The target was NADPH-dependent 7-cyano-7-deazaguanine reductase from Bacteria candidate phyla, an enzyme of queuosine biosynthesis; the sequence used may be one domain of it. The site lay along a beta strand near its C-terminus and a neighboring helix.

Target sequence: MSDTTFKQYEENEDYKERSASEIRSEIKKEAPLLSFEFQEQGEGEHWVTIASPEFTAICPFSNWPDFGSVEIQYVPNKKCLELKSFKIYINSYRNVKVFHETVTEIIFADFLEAVEPKKAKIVVDMNVRGNIKTICKKYYNCLDTSN

Starting design, a 63-residue minibinder: QRRRKVSIIIDEMKILDNGWLYVRITIRDENGNEISEMIYFFPPGIDEEDLEDYLARIRERFQ

The two are predicted to dock like this:
Amino acid sequence: MSDTTFKQYEENEDYKERSASEIRSEIKKEAPLLSFEFQEQGEGEHWVTIASPEFTAICPFSNWPDFGSVEIQYVPNKKCLELKSFKIYINSYRNVKVFHETVTEIIFADFLEAVEPKKAKIVVDMNVRGNIKTICKKYYNCLDTSN
Amino acid sequence: QRRRKVSIIIDEMKILDNGWLYVRITIRDENGNEISEMIYFFPPGIDEEDLEDYLARIRERFQ
């Protein structure tokens, strides 16, 4: 019996985004972000930039891979991000179906937990695929607000 | 949860020299501080209804 329906083909293109907590839990098992101790001697802000120009994840709607870059800039407090773990962590997203806005939240949350910086900024800059260009940014300041 | 404590604002929308539509959206906390920024570039000639549908779906993901 070769019974094929329109709904079967349409539903193969539908995607339910997995929850952010499920994605974070799975990635922490296999590719956790690591940090190492850093002693800062108190004057001025010491900014660190970490970037991966080869970020890939799966578009939830099209099931096609999206390509882009991830850059994190931060002022360390007592820890710095360990770069080998960052490379492995970023590569772990290659088969994850997630919106660009959501993955930005996830990566930044994991970074903040691992490094506990004074200040940080993430930029997820995705190449044009499927007619739209997206750049997502998020900011953190441990002092949070002067106001 | 926390999604109800933020505001989502279209800060800028303009047509660039190359004909693409630039849209800047910020997410602000209860104190008005910018905590997230999303920049979208839509191709020339995007239908206004398609644009509004896309923006509405973005708002749903943050509410």

The structures were all modeled, so every effect on binding described here is a prediction, not a measurement.

At the start, the binder's third strand ran alongside the target's strand, with Ile35, Glu37, Ile39 and Phe41 making backbone hydrogen bonds to target Tyr139, Lys137, Ile135 and Lys133, respectively. Binder Met38, Tyr40, Arg61 and Phe62 gathered around target Glu101 on the helix. Each mutant was built on, and compared with, the best design so far: the template.

## Mutant 1: N31D and F42W

N31D with F42W came out behind in the prediction, and the starting design stayed as the template. Binder Asn31, in a loop, had made no lasting target contact, while Phe42 on the third strand had rested against target Ile132. Tryptophan may have been too bulky there, but the mutant could not be placed reliably, and the new charge at 31 could also have mattered.

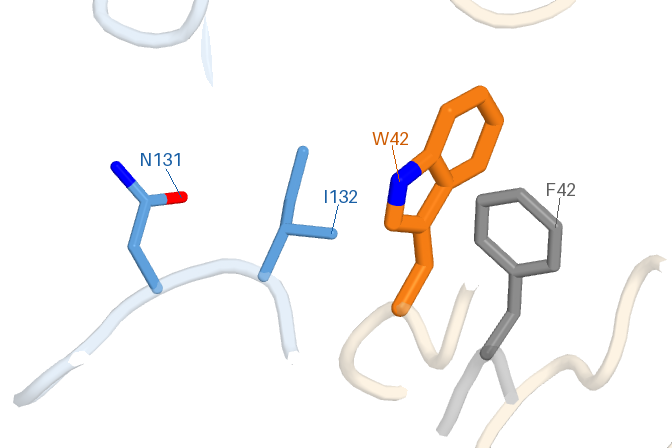
F42W near target Asn131 and Ile132, with the old side chain gray, the new one orange and target residues blue. Dashes in these pictures mark polar contacts in a single prediction; the discussion ignores those that don't recur across predictions.

## Mutant 2: W20R and D50Q

The combination of W20R and D50Q was predicted to be beneficial and became the template. On the binder's second strand, Trp20 had only grazed target Val128 and Asn131; arginine, a long, flexible donor, hydrogen-bonded to the Asn131 backbone. In the binder's helix, Asp50 had held no stable contact, whereas Gln50 hydrogen-bonded to target Asp3 and lay against it and Phe6. Either could have helped.

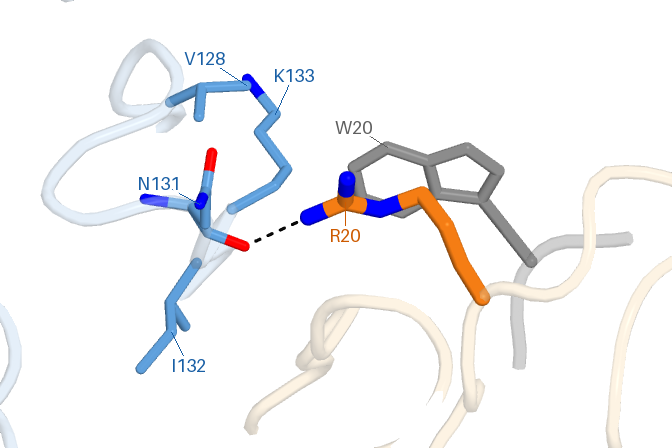
W20R with target Val128, Asn131, Ile132 and Lys133.

## Mutant 3: F42Y and P43I

With F42Y and P43I, the binder was far less likely to bind, by the model, and both were dropped. Binder Phe42 had met target Ile132, and Pro43, in the following loop, had sat against target Asn131. No dependable complex emerged. A hydroxyl beside a hydrophobic partner, or the loss of proline's rigidity, might have unsettled this end of the strand.

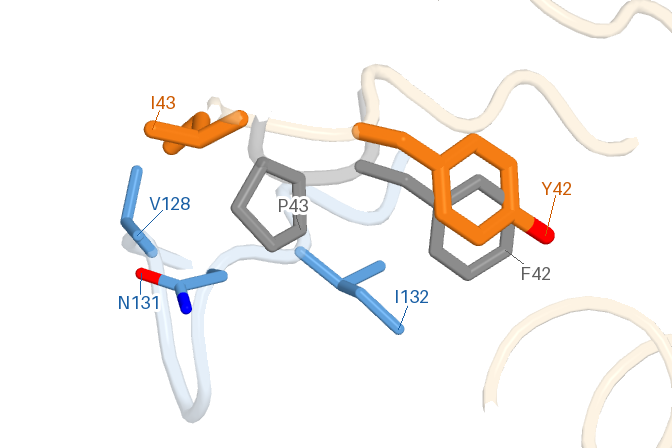
P43I and F42Y beside target Val128, Asn131 and Ile132.

## Mutant 4: S36Y and M38R

S36Y plus M38R fell far behind in the prediction, leaving the template unchanged. Both sat on the binder's pairing strand, where Ser36 had brushed target Glu105 and Lys137 through Tyr139, and Met38 had nestled against target Glu101 and Cys136. The mutant's placement was uncertain. Tyrosine may have crowded the interface, or arginine may have brought charge into a spot suited to a nonpolar group, despite the nearby glutamate.

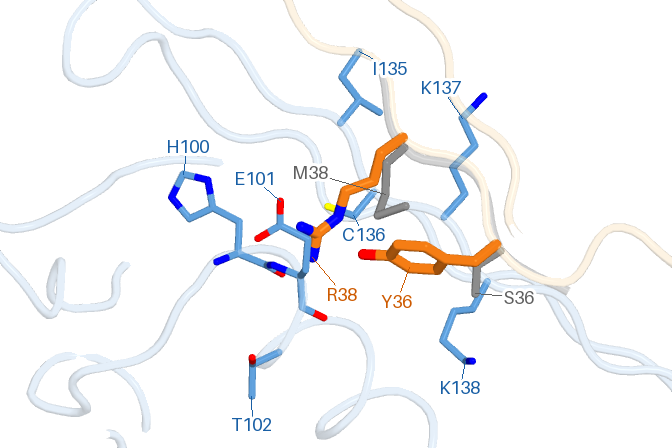
S36Y and M38R laid onto the earlier design's pose, with target residues including Glu101, Cys136 and Lys138.

## Mutant 5: P43L and Q50R

P43L together with Q50R was predicted to be strongly deleterious and was discarded. Binder Pro43 had touched target Asn131, and Gln50 had reached target Asp3 and Phe6. Arginine might have seemed a natural partner for Asp3, but the model found no convincing arrangement. This second setback involving Pro43 hinted that the loop relied on proline, though neither mutant changed it alone.

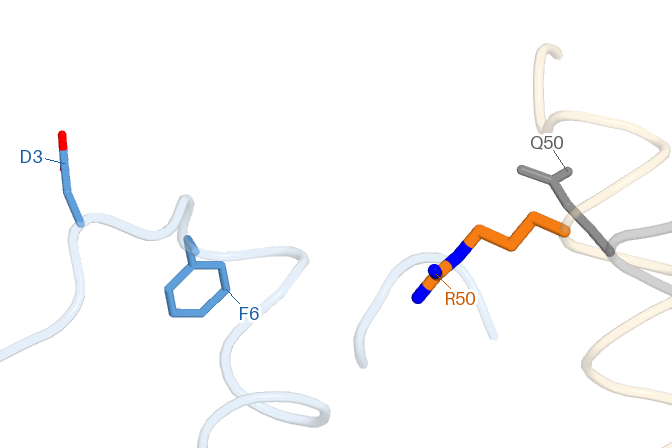
Q50R near target Asp3 and Phe6.

## Mutant 6: R20T and R57I

After R20T and R57I, the design was much less likely to bind, by the model, so the template stood. Threonine was probably too short to keep binder Arg20's hydrogen bond to the target Asn131 backbone. Arg57, in the binder's helix, had lacked a regular target partner, but isoleucine could have affected the helix itself. Without a trustworthy complex, these explanations could not be separated.

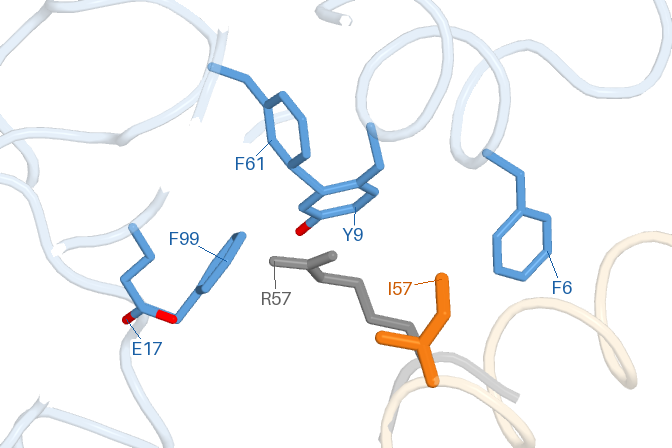
R57I with target Phe6, Tyr9, Glu17, Phe61 and Phe99.

## Mutant 7: F41W and Q50F

The pair F41W and Q50F was predicted to be neutral and was not kept. Binder Trp41 preserved phenylalanine's backbone bond and packing with target Lys133, suggesting room for a larger ring. Phe50 gave up the hydrogen bond to target Asp3 but still met target Phe6, as binder Arg57 now did too. Binder Met38 lost touch with target Glu101, so gains and losses may have balanced.

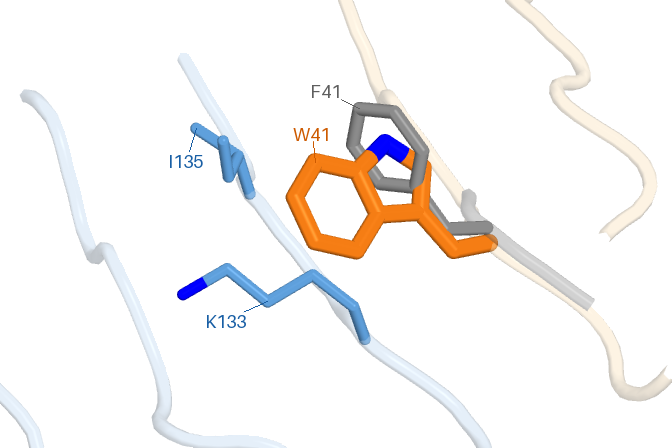
F41W beside target Lys133 and Ile135.

## Mutant 8: M38F

M38F came out about level in the prediction, and methionine stayed. The binder's new ring lay against target Glu101 and Cys136, just as Met38 had. The binder shifted on the target, and its Tyr40 gained packing against Glu101. The spot apparently accepted either a flexible or an aromatic nonpolar side chain.

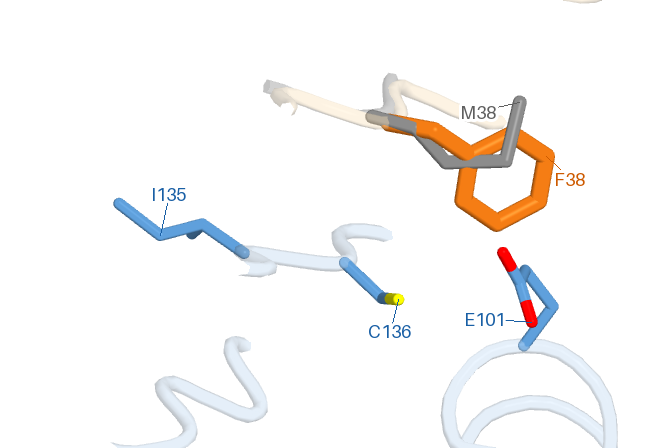
M38F with target Glu101, Ile135 and Cys136.

## Mutant 9: I35A and I58D

I35A combined with I58D was predicted to be deleterious, and neither was retained. Binder Ile35 had made a backbone bond to target Tyr139, while Ile58 in the helix had only skimmed target Glu101. The mutant's position could not be pinned down. Alanine can make the same backbone bond but favors strands less, and aspartate may have repelled Glu101 or disturbed the binder's fold.

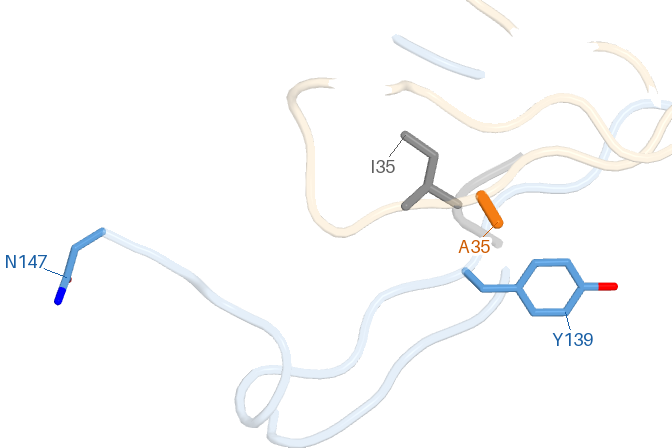
I35A near target Tyr139 and Asn147.

## Mutant 10: Q50D and E60L

Q50D with E60L left the design about as likely to bind, by the model, and the template was retained. In the binder's helix, restoring Asp50 replaced glutamine's contacts with target Asp3 and Phe6 by a like-charge approach to Asp3. Neither Glu60 nor Leu60 engaged the target consistently. The result suggested that Gln50's contacts counted for little, pointing indirectly to Arg20 for mutant 2's gain.

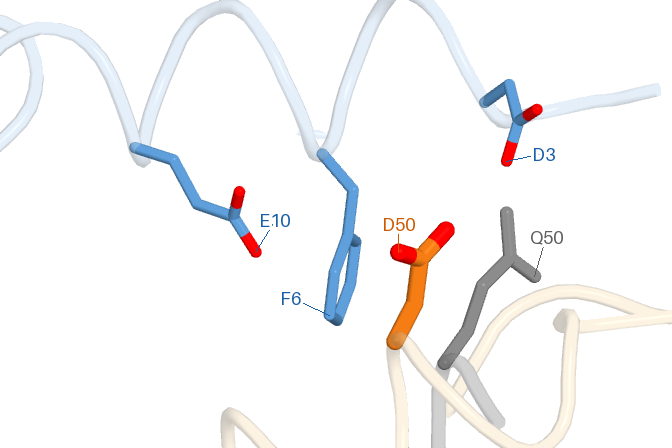
Q50D with target Asp3, Phe6 and Glu10.

## Mutant 11: F62L

F62L came out ahead in the prediction and became the template. Near the end of the binder's helix, Phe62 had by now been making only glancing contact with target Glu101 and Glu105. Leucine settled against Glu101. As the sole mutation it earned the credit, perhaps because its smaller, branched shape fitted the glutamate's nonpolar stem better than a flat ring.

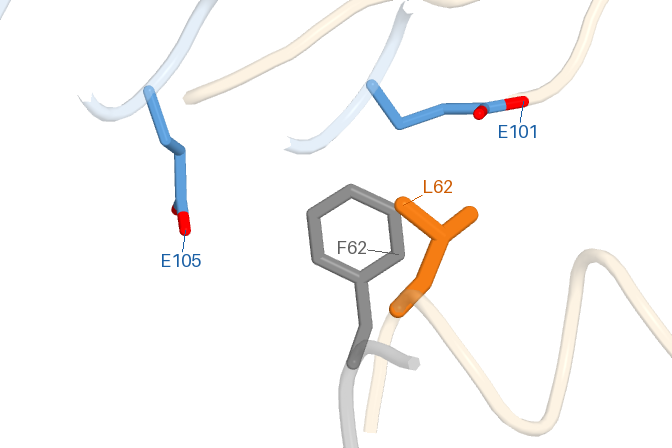
F62L beside target Glu101 and Glu105.

## Mutant 12: I27Q and N33R

Adding I27Q and N33R made the design more likely to bind, by the model, and both were carried forward. On the binder's second strand, Ile27 had lacked a persistent contact, while Gln27 just reached target Lys138. In the next loop, Asn33 had brushed target Asp144; Arg33 lay against it and formed a salt bridge. That charge pairing was the most visible change, though it was not tested alone.

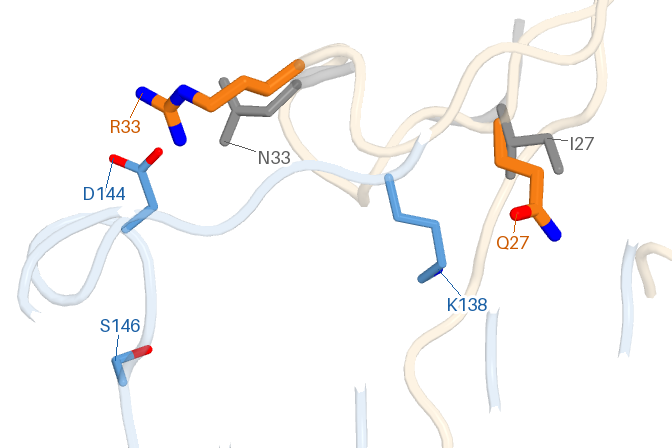
N33R and I27Q with target Lys138, Asp144 and Ser146.

## Mutant 13: S36G and F41Y

S36G alongside F41Y was predicted to be beneficial, giving a new template. Binder Ser36 had been pressing against target Lys138; glycine only lightly touched Lys137 through Tyr139, and binder Gln27 gained a hydrogen bond to Lys138. Removing the serine side chain may have made room for that bond. Binder Tyr41 kept phenylalanine's backbone bond and packing with target Lys133, although a contribution from it could not be excluded.

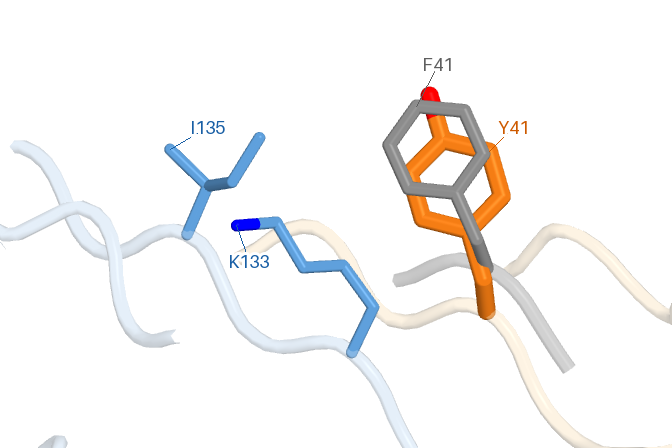
F41Y next to target Lys133 and Ile135.

## Mutant 14: I46T

I46T landed behind in the prediction and was set aside. Neither residue at this binder loop position held a steady target contact. Elsewhere, binder Leu62 gained contact with target Glu105, while binder Gln27 lost its hydrogen bond to target Lys138. Local contacts did not explain the result; the more polar threonine may have subtly altered the binder's own packing.

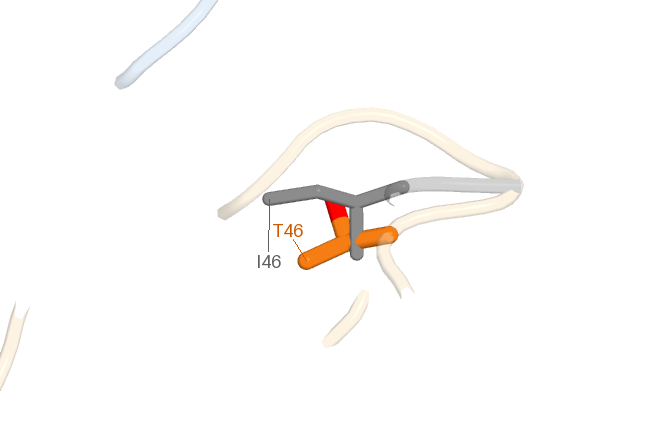
I46T, with no target residue close enough to be drawn.

## Mutant 15: R3K and I58V

The predicted effect of R3K and I58V was neutral, so the template carried on. Binder position 3, in a loop, stayed positive and without a regular target partner. Binder Val58 skimmed target Glu101 as isoleucine had, although binder Tyr40 lost its packing against that residue. Unlike the earlier aspartate, valine kept position 58 nonpolar, which may explain why it was tolerated.

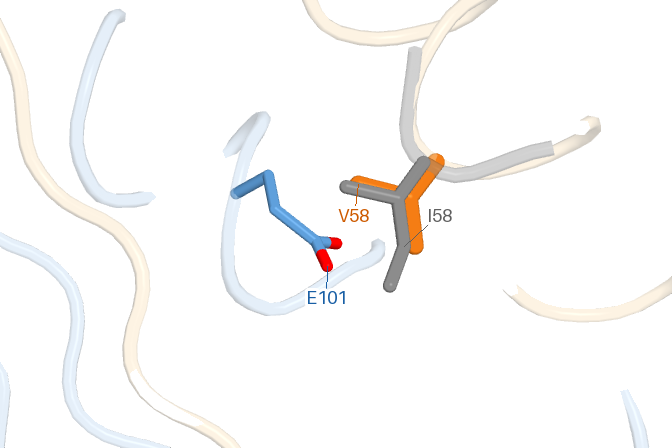
I58V near target Glu101.

## Mutant 16: G36K and Y40F

G36K with Y40F came out far behind in the prediction and was not adopted. Where binder Gly36 had made only faint contact, lysine lay against target Glu105 and Lys138, forming a salt bridge with the first but bringing like charge near the second. Binder Phe40 still touched target Thr134 but, lacking tyrosine's hydroxyl, lost the hydrogen bond to target Glu101, along with the packing there.

Binder Gln27 also lost its bond to Lys138, and binder Glu34 its contact with target Tyr139. Crowding at 36 and the missing hydroxyl were both plausible causes.

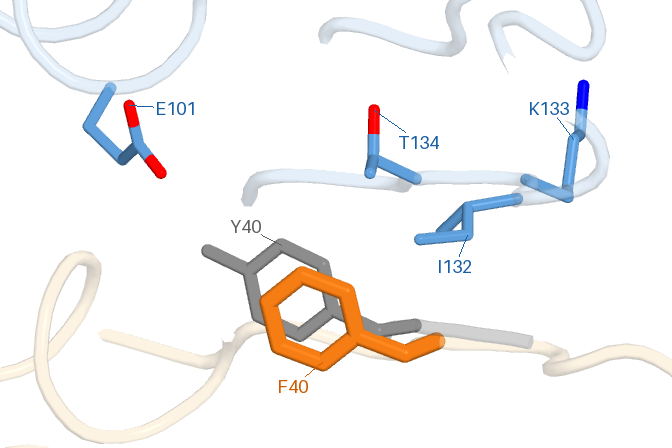
Y40F with target Glu101, Ile132, Lys133 and Thr134.

## Mutant 17: R33N and Y41F

Reverting two positions with R33N and Y41F was predicted to be neutral, and the template kept arginine and tyrosine. Binder Asn33 lost the salt bridge but still lay against target Asp144, while binder Phe41 held the same contacts with target Lys133. Neither the bridge nor the hydroxyl seemed essential, which indirectly favored Gln27 and Gly36 as sources of the earlier gains.

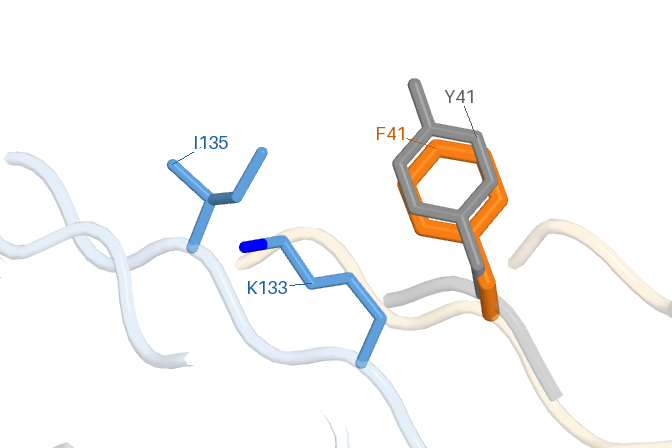
Y41F beside target Lys133 and Ile135.

## Mutant 18: R20Y and E37D

R20Y and E37D left the design less likely to bind, by the model, and were not kept. Binder Tyr20 merely grazed target Asn131, losing arginine's hydrogen bond to its backbone. Binder Asp37 retained the backbone bond and packing with target Lys137, but lost glutamate's salt bridge to it and hydrogen bond to target Tyr139, probably because it was one carbon shorter. Binder Gln27's bond to target Lys138 also disappeared.

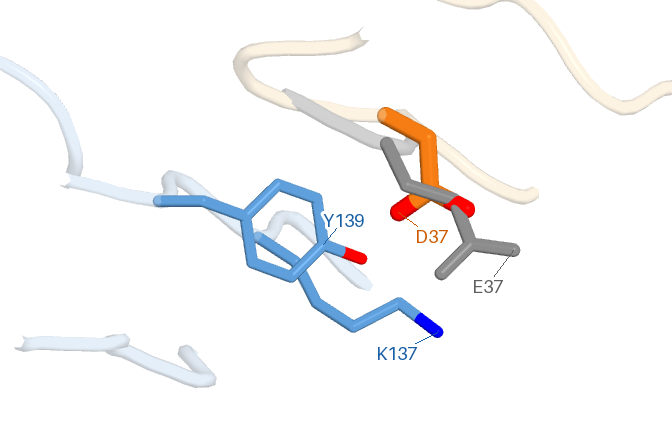
E37D with target Lys137 and Tyr139.

## What this target wants

The best design was mutant 13, carrying W20R, I27Q, N33R, S36G, F41Y, D50Q and F62L. It came out far ahead of the start in the prediction, with a confidently modeled interface.

Final design: QRRRKVSIIIDEMKILDNGRLYVRITQRDENGREIGEMIYYFPPGIDEEQLEDYLARIRERLQ

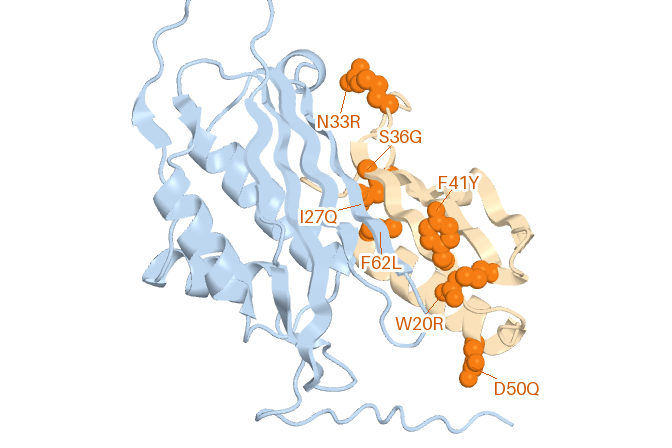
The final complex, with the target pale blue, the binder pale orange and side chains that differ from the start as orange spheres.

The predictions favored a binder strand paired with target Lys133 through Tyr139, using the backbone at 35, 37, 39 and 41. Along that strand, they favored glycine at 36, glutamate at 37 to reach target Lys137 and Tyr139, methionine or phenylalanine at 38 against target Cys136, and an aromatic ring at 41. Around target Glu101, the preferred binder residues were Tyr40 for its hydrogen bond, Arg61 for its salt bridge and Leu62 for its fit.

At one end of the interface, the predictions favored binder Arg20 and Pro43 at target Asn131, with binder Phe42 and Tyr54 against target Ile132. At the other, they favored binder Gln27 reaching target Lys138. Binder Arg33's salt bridge looked optional, as did Gln50, which had no steady contact in the final model.

Changes to avoid in the binder, mostly inferred from paired mutations, were large side chains at 36, a shorter acid at 37, charge at 38 or 58, loss of the hydroxyl at 40, and replacement of Arg20, Phe42 or Pro43. Even away from the target, the predictions favored keeping the nonpolar Ile46.